Engineer: The target is an Archease domain-containing protein, possibly just one domain of it: MKKYEIVDGITSDVMFRAYGKTFEELIENSGEAMFSIVCDMEKVEDKEVLIVDVEGEDEKDLIHTWLSKLLTVIDTENMFFSKFKVLELDTDGEFRARVECHGEDVRSELILTIAKAVTYYKYSVERMKEPEEGWVATVVLDI

The starting design is a 63-residue minibinder: QHILFVRIRADHTEEQVREKLRQSPSFRRVRAENAGDPEYIREVEESFMRSFRLYRAREAAQQ

The predicted pose of the binder on its target:
């Protein structure tokens, strides 16, 4: 009888794309995209707000830092979020955002996927001109 | 490195929000890392309070 076996070839990644007509909407929608994967976002109640500051070196770095900070916040604040609203955005010289994150304390029935990290694998943030002007972020989560 | 997160609600008073900010681990880190620049620390606090007022105003307009 074999005592154990190493199982090969399992990849634990999820990719999403988030879109926004403005960069503020991209920040908001990327947060929603990630939380739709990590929790049952439709059942997350809008009970409390966490105001989150983030900064980055450019638009691309700002989105990555934003999403990475949100994963950290789940661990440190024990909250899930269902709605995000940008209060302040600066993209002139420095890249800073202040965001309302609306949600509640984690309840076990809300938990879906544990995301370990926001990776840089295939990570992109780009301006779009077609079909209309806007932004798109492509993000891979390590699950 | 100046990353703030503070749990608040629209029905909190400004005094309550200021106290929550001052007790938060994130703001305590800002104070510790910038101990030699009290004007910067004050600016961070007042900037946060302005954001709370914007949040509260938006919540009131939606009701």
């Amino acid at each position: 009888m074999k005592k154990y076996e190493i199982v090969d070839g399992i990849t634990s990644d999820v990719m999403f794309r988030a879109y926004g007509k403005t960069f503020e909407e991209l920040i908001e929608n990327s947060g929603e995209a990630m939380f739709s994967i990590v929790c049952d976002m439709e059942k997350v109640e809008d009970k409390e707000v966490l105001i989150v500051d983030v900064e980055g070196e450019d638009e691309k770095d700002l989105i990555h830092t934003w999403l990475s900070k949100l994963l950290t916040v789940i661990d440190t604040e024990n909250m899930f979020f269902s709605k995000f609203k940008v209060l302040e955005l600066d993209t002139d010289g420095e890249f800073r955002a202040r965001v309302e994150c609306h949600g509640e304390d984690v309840r076990s029935e809300l938990i879906l996927t544990i995301a370990k990290a926001v990776t840089y694998y295939k990570y992109s943030v780009e301006r779009m001109k077609e079909p209309e002007e806007g932004w798109v972020a492509t993000v891979v989560l390590d699950i | 490195q100046h990353i703030l997160f503070v749990r608040i609600r629209a029905d909190h008073t400004e005094e309550q929000v200021r106290e929550k900010l001052r007790q938060s681990p994130s703001f305590r880190r800002v104070r510790a890392e910038n101990a030699g620049d009290p004007e910067y620390i004050r600016e961070v606090e007042e900037s946060f309070m302005r954001s709370f007022r914007l949040y509260r105003a938006r919540e009131a307009a939606q009701q």

Where do they meet?

Analyst: The binder's first strand pairs with the target strand running from V49 to D53, placing side chains near K69 and E77 on a target helix. The binder's third helix lies across the target's sheet, by L87, E88, R98 and E100. All structures and outcomes here are computed, and no experiment supports them.

Engineer: What does I3H+S51A+Y55R do to the binder?

Analyst: Predicted binding is weaker. Originally, binder I3 rests against target K69, binder S51 hydrogen-bonds to target E88 and R98, and binder Y55 covers target V49, L87 and E100. The variant has no reliable pose, so its new contacts are unknown. We keep the starting sequence as the working design.

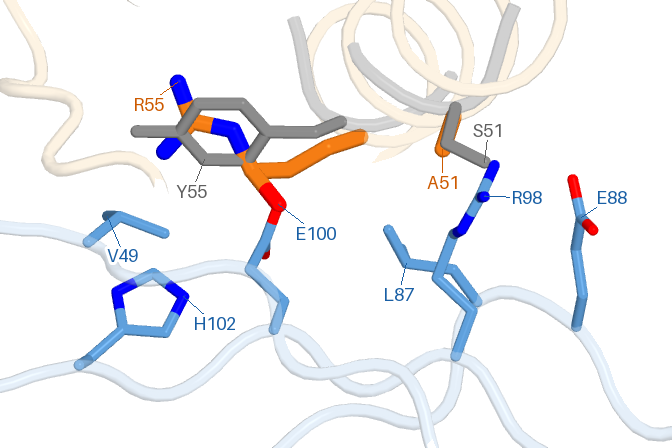
Y55R and S51A near target V49, L87, E88 and R98, with old side chains gray, new ones orange and target residues blue. Dashes in these pictures mark polar contacts in a single prediction; some don't hold up in repeat predictions, and the text doesn't count them.

Engineer: How about L4A+F5M+Y55E?

Analyst: It scores below the working design in predicted binding. Binder L4 pairs with target D53, and binder F5 sits against target L50, V52, K69 and E77. Glutamate at binder position 55 might be repelled by target E100, but the variant's placement is too uncertain to tell.

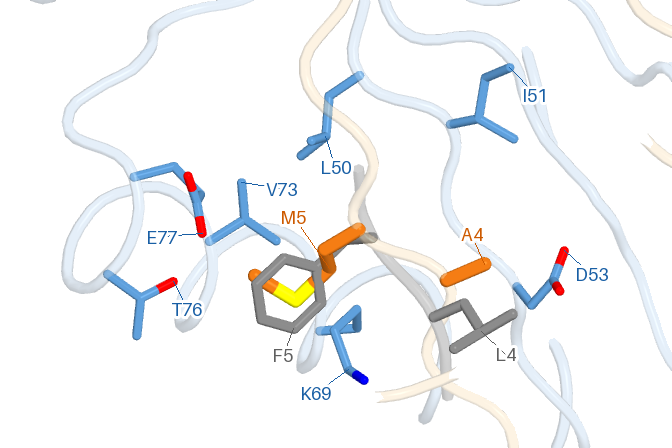
F5M and L4A beside target L50, D53, K69 and E77.

Engineer: And F48D+Y55D?

Analyst: Computed binding goes down, again without a trustworthy pose. Binder F48 normally covers target I51, and binder Y55 covers target V49 and L87. Small charged side chains plausibly suit these hydrophobic surfaces poorly, though the two effects can't be separated.

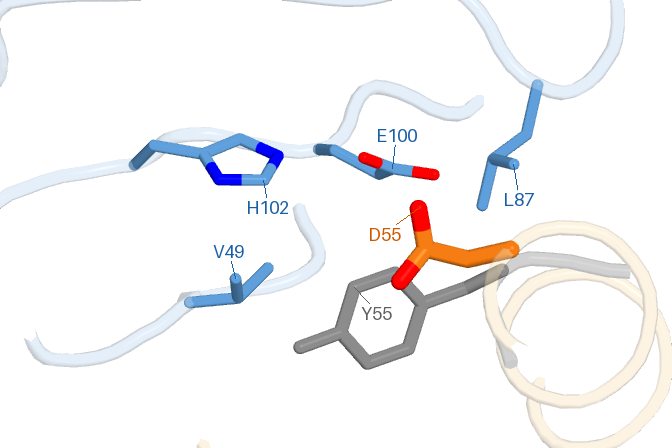
Y55D, superimposed on the earlier design's pose, near target V49, L87, E100 and H102.

Engineer: What happens with L4V+S47P+L54Q?

Analyst: The modelled interaction gets weaker. In the working design, binder L4 lies on target D53, binder S47 hydrogen-bonds to target R98, and binder L54 only grazes target E88. Proline removes the serine hydroxyl and can distort a helix, but with no dependable pose that is conjecture. We still have the starting sequence.

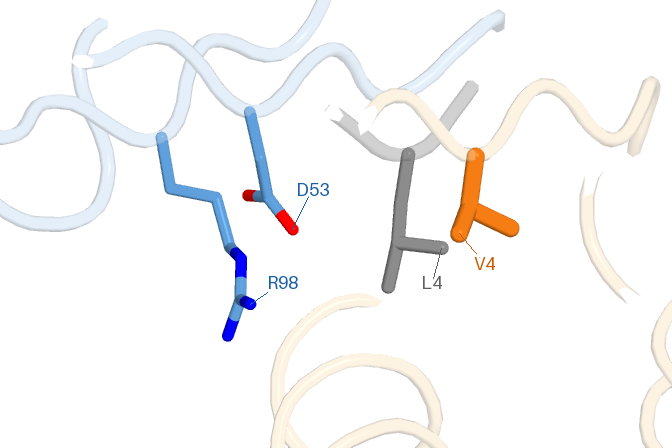
L4V alongside target D53 and R98.

Engineer: What about I3Q alone?

Analyst: Predicted binding is stronger. The binder's isoleucine merely leans on target K69, whereas glutamine hydrogen-bonds to it. An amide can accept a bond from lysine's charged tip, which probably explains the gain. Nearby, the backbone of binder L4 adds a hydrogen bond to target D53, although L4 no longer packs there and binder F5 leaves target K69. I3Q enters the working design.

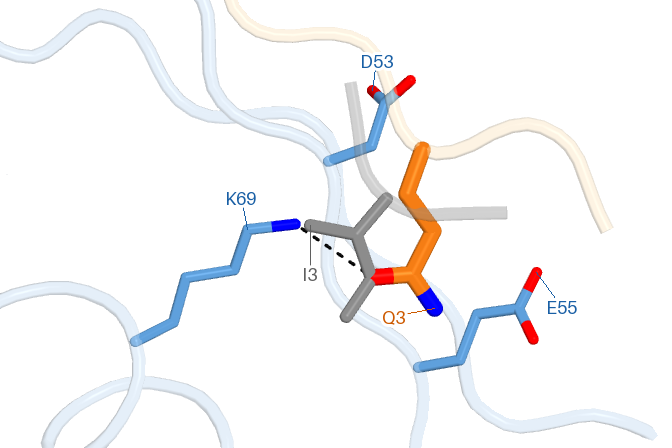
I3Q among target D53, E55 and K69.

Engineer: What does F5Q do on that background?

Analyst: Computed binding goes up sharply. The binder's phenylalanine touches target L50, V52 and E77. Glutamine gives up V52, stays against the other two, and hydrogen-bonds to target T76 and E77. Binder R7 also gains a salt bridge with target E77. This spot seems to reward a side chain that can both lie along a leucine and satisfy polar groups on the helix. F5Q is carried forward.

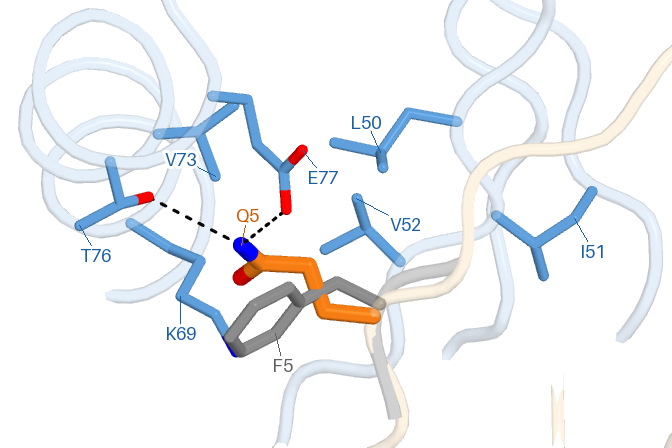
F5Q surrounded by target L50, V52, T76 and E77.

Engineer: How does H2N+F48Y fare?

Analyst: It is expected to be a much weaker binder. Binder H2 brushes target D53, E55, R96 and R98, while asparagine brushes only the acidic pair. Tyrosine at binder position 48 sits on target I51 just as phenylalanine does. Such small contact changes don't explain so large a drop. Neither mutation is kept.

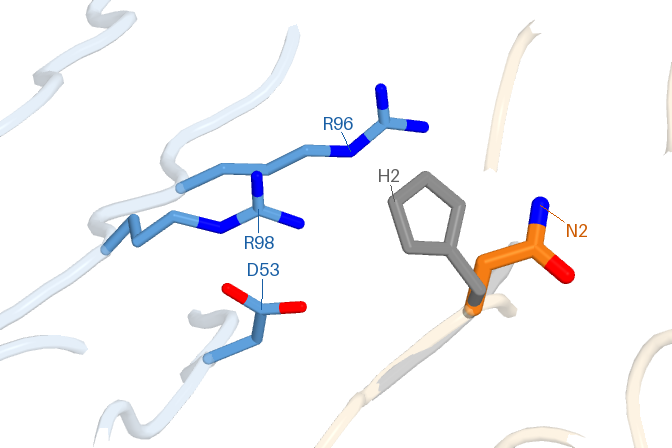
H2N near target D53, R96 and R98.

Engineer: And Q5M+F48I?

Analyst: Predicted binding is weaker. Methionine at binder position 5 touches target L50, V52, V73 and E77, but loses glutamine's hydrogen bonds to T76 and E77. Isoleucine at binder position 48 leaves target I51 for R98. Binder S51 also loses its bond to target E88, and binder R58 comes close to the like charge of target K85. Either mutation could be responsible, and both are dropped.

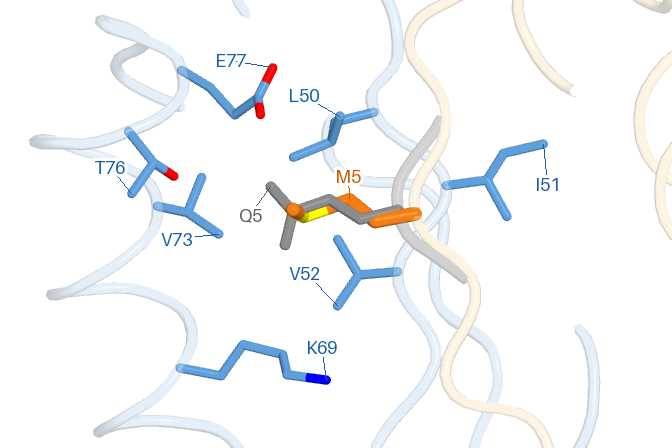
Q5M among target L50, V52, V73, T76 and E77.

Engineer: What comes of Q1R+I8V?

Analyst: The modelled interaction gets stronger. Binder Q1 rests on target E55, whereas R1 hydrogen-bonds to it through the binder's backbone. Binder V8 does what isoleucine does, pairing with the backbone of target V49 and nestling against V49 and I51. The visible change is at the terminus, but this step can't divide the credit. Both join the working design.

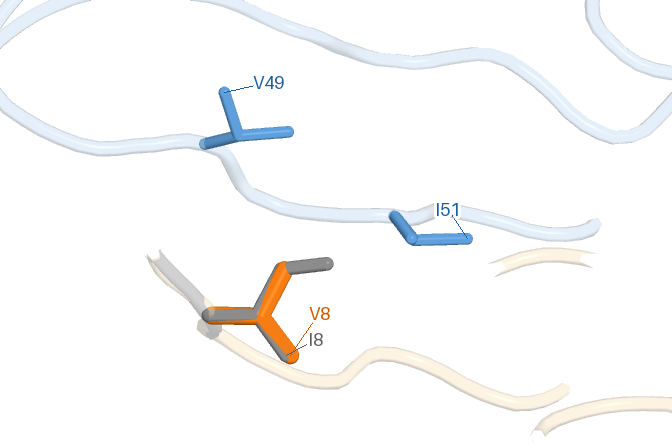
I8V against target V49 and I51.

Engineer: What about S51P+R58Y?

Analyst: Computed binding falls a long way. Proline at binder position 51 touches target L87 but lacks serine's hydrogen bonds to target E88 and R98. Tyrosine at binder position 58 finds no lasting partner, where arginine lies along target K85 and forms a salt bridge with E100. The binder's strand contacts change too: A10 pairs with target K47, but Q5 loses target T76 and V8 loses its hydrophobic packing. Removing the helix's polar anchors, perhaps with distortion from proline, may unsettle the whole interface. The pair is discarded.

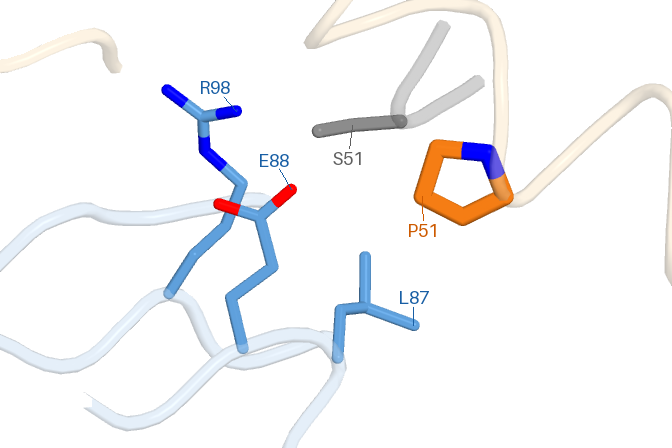
S51P beside target L87, E88 and R98.

Engineer: What does F48I do by itself?

Analyst: It scores below the working design in predicted binding. The binder's side chain again trades target I51 for R98. Elsewhere, binder H2 loses its backbone hydrogen bond to target R96, binder Q5 its bond to target T76, and binder R7 its salt bridge with target E77. I infer that the phenyl ring on target I51 helps seat the binder, so F48 stays.

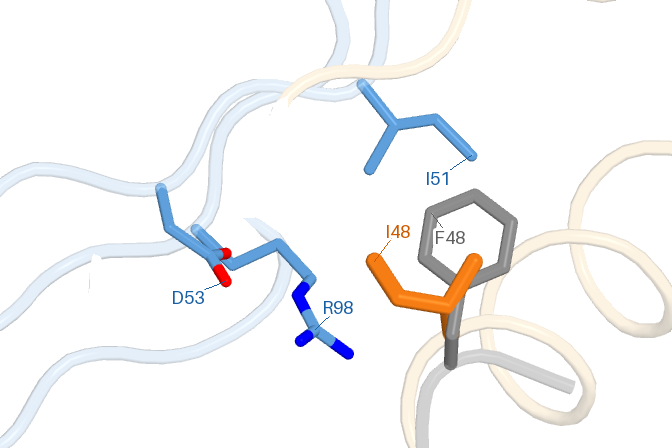
F48I near target I51, D53 and R98.

Engineer: And V8L?

Analyst: Predicted binding is about the same. The binder's leucine keeps the backbone pairing and packing with target V49 but no longer touches I51. Binder R7 loses its salt bridge with target E77, and binder S47 its backbone bond to target R98. The contacts don't show why these losses are tolerated. The working design retains valine.

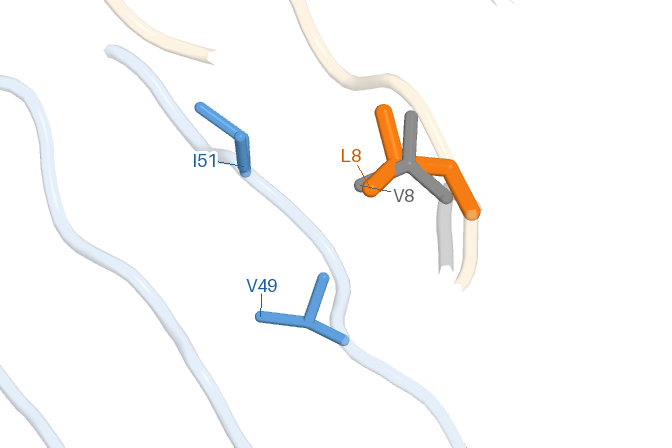
V8L next to target V49 and I51.

Engineer: How about Q3S+V6T+R7H?

Analyst: The modelled interaction gets much weaker. Binder S3 still hydrogen-bonds to target K69 and adds a bond to the backbone of target D53. Binder T6 preserves valine's strand pairing with target I51. The biggest change is at binder position 7: arginine lies on target E48 and M79 and forms salt bridges with E48, E77 and D105, while histidine only touches L50 and hydrogen-bonds to E77. Binder Q5 also loses target T76. A shorter, mostly neutral side chain probably serves this acidic cluster poorly, though R7H isn't isolated. None is kept.

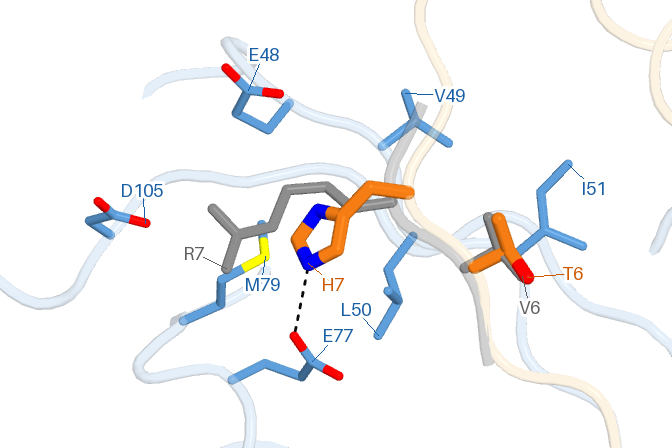
R7H and V6T near target E48, I51, E77, M79 and D105.

Engineer: What happens with F48H?

Analyst: It is expected to be a far weaker binder. The binder's histidine abandons target I51 and hydrogen-bonds to target D53 and R98. Binder Q3 and Q5 gain bonds to target K69, but the backbones of binder H2 and L4 lose bonds to target R96 and D53 respectively. New polar contacts apparently can't replace hydrophobic cover on target I51, so phenylalanine remains.

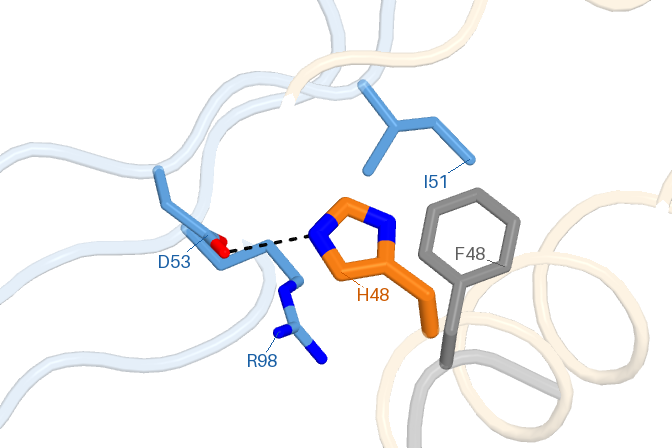
F48H among target I51, D53 and R98.

Engineer: And H2Y+S47D+L54K?

Analyst: Computed binding goes up. Binder Y2 keeps histidine's backbone bond to target R96. Binder D47 replaces serine's backbone bond to target R98 with a salt bridge, despite sitting near acidic target E88. Binder K54 lies on target L87 and hydrogen-bonds to its backbone, where leucine hardly reaches it. Binder R1 now packs against target R96, despite their like charges, and binder Q3 against target D53. The new helix contacts are plausible contributors, but the gain belongs to the set. All three are adopted.

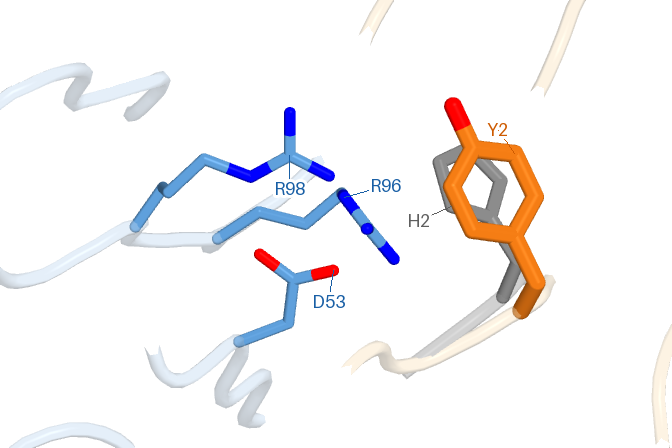
H2Y beside target D53, R96 and R98.

Engineer: What does Y2S+S51Y+R58E do?

Analyst: Predicted binding is much weaker. Binder S2 loses the backbone bond to target R96. Binder Y51 keeps serine's hydrogen bond to target E88 but only packs on R98. Binder E58 forms a salt bridge with target K85, yet faces a like charge in target E100, arginine's partner. Binder V8 also leaves target I51, and binder K54 loses its bond to target L87. Crowding and repulsion may both contribute, and the working design is unchanged.

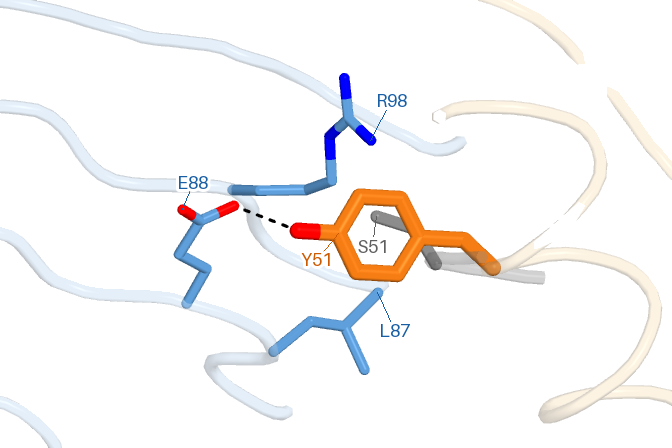
S51Y near target L87, E88 and R98.

Engineer: Which design is best overall?

Analyst: The one carrying Q1R+H2Y+Q3 in its opening loop has the full set Q1R+H2Y+I3Q+F5Q+I8V+S47D+L54K. Its modelled interface is confident, and its predicted binding is far stronger than at the start. The sequence is: RYQLQVRVRADHTEEQVREKLRQSPSFRRVRAENAGDPEYIREVEEDFMRSFRKYRAREAAQQ

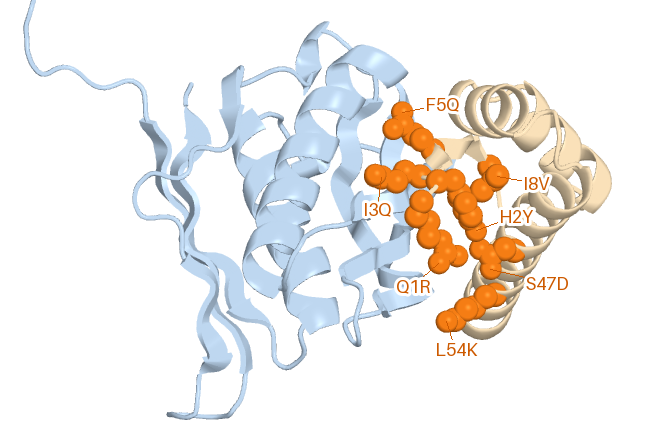
The whole final complex, with the target pale blue, the binder pale orange and side chains that differ from the start as orange spheres.

Engineer: So what does this target want from a binder?

Analyst: The predictions favor a strand whose positions 4, 6 and 8 pair with target D53, I51 and V49, with polar side chains reaching toward the target helix. Glutamine suits binder position 3, by target K69, and especially position 5, by target T76 and E77. Arginine at binder position 7 appears to match the acidic cluster of target E48, E77 and D105, while position 8 accepts aliphatic side chains.

On the binder's helix, they favor F48 over target I51. Less directly, since these were only changed in combination, they support binder S51 between target E88 and R98, binder Y55 over target V49, and binder R58 opposite target E100. Binder D47 and K54 belong to a favorable set, as do the mutations at positions 1 and 2.

They argue against isoleucine or histidine at binder position 48 and, more tentatively, against proline in that helix, charges at position 55 and an acid at position 58. An added hydrogen bond looks most useful when the hydrophobic cover on target V49 and I51 stays in place.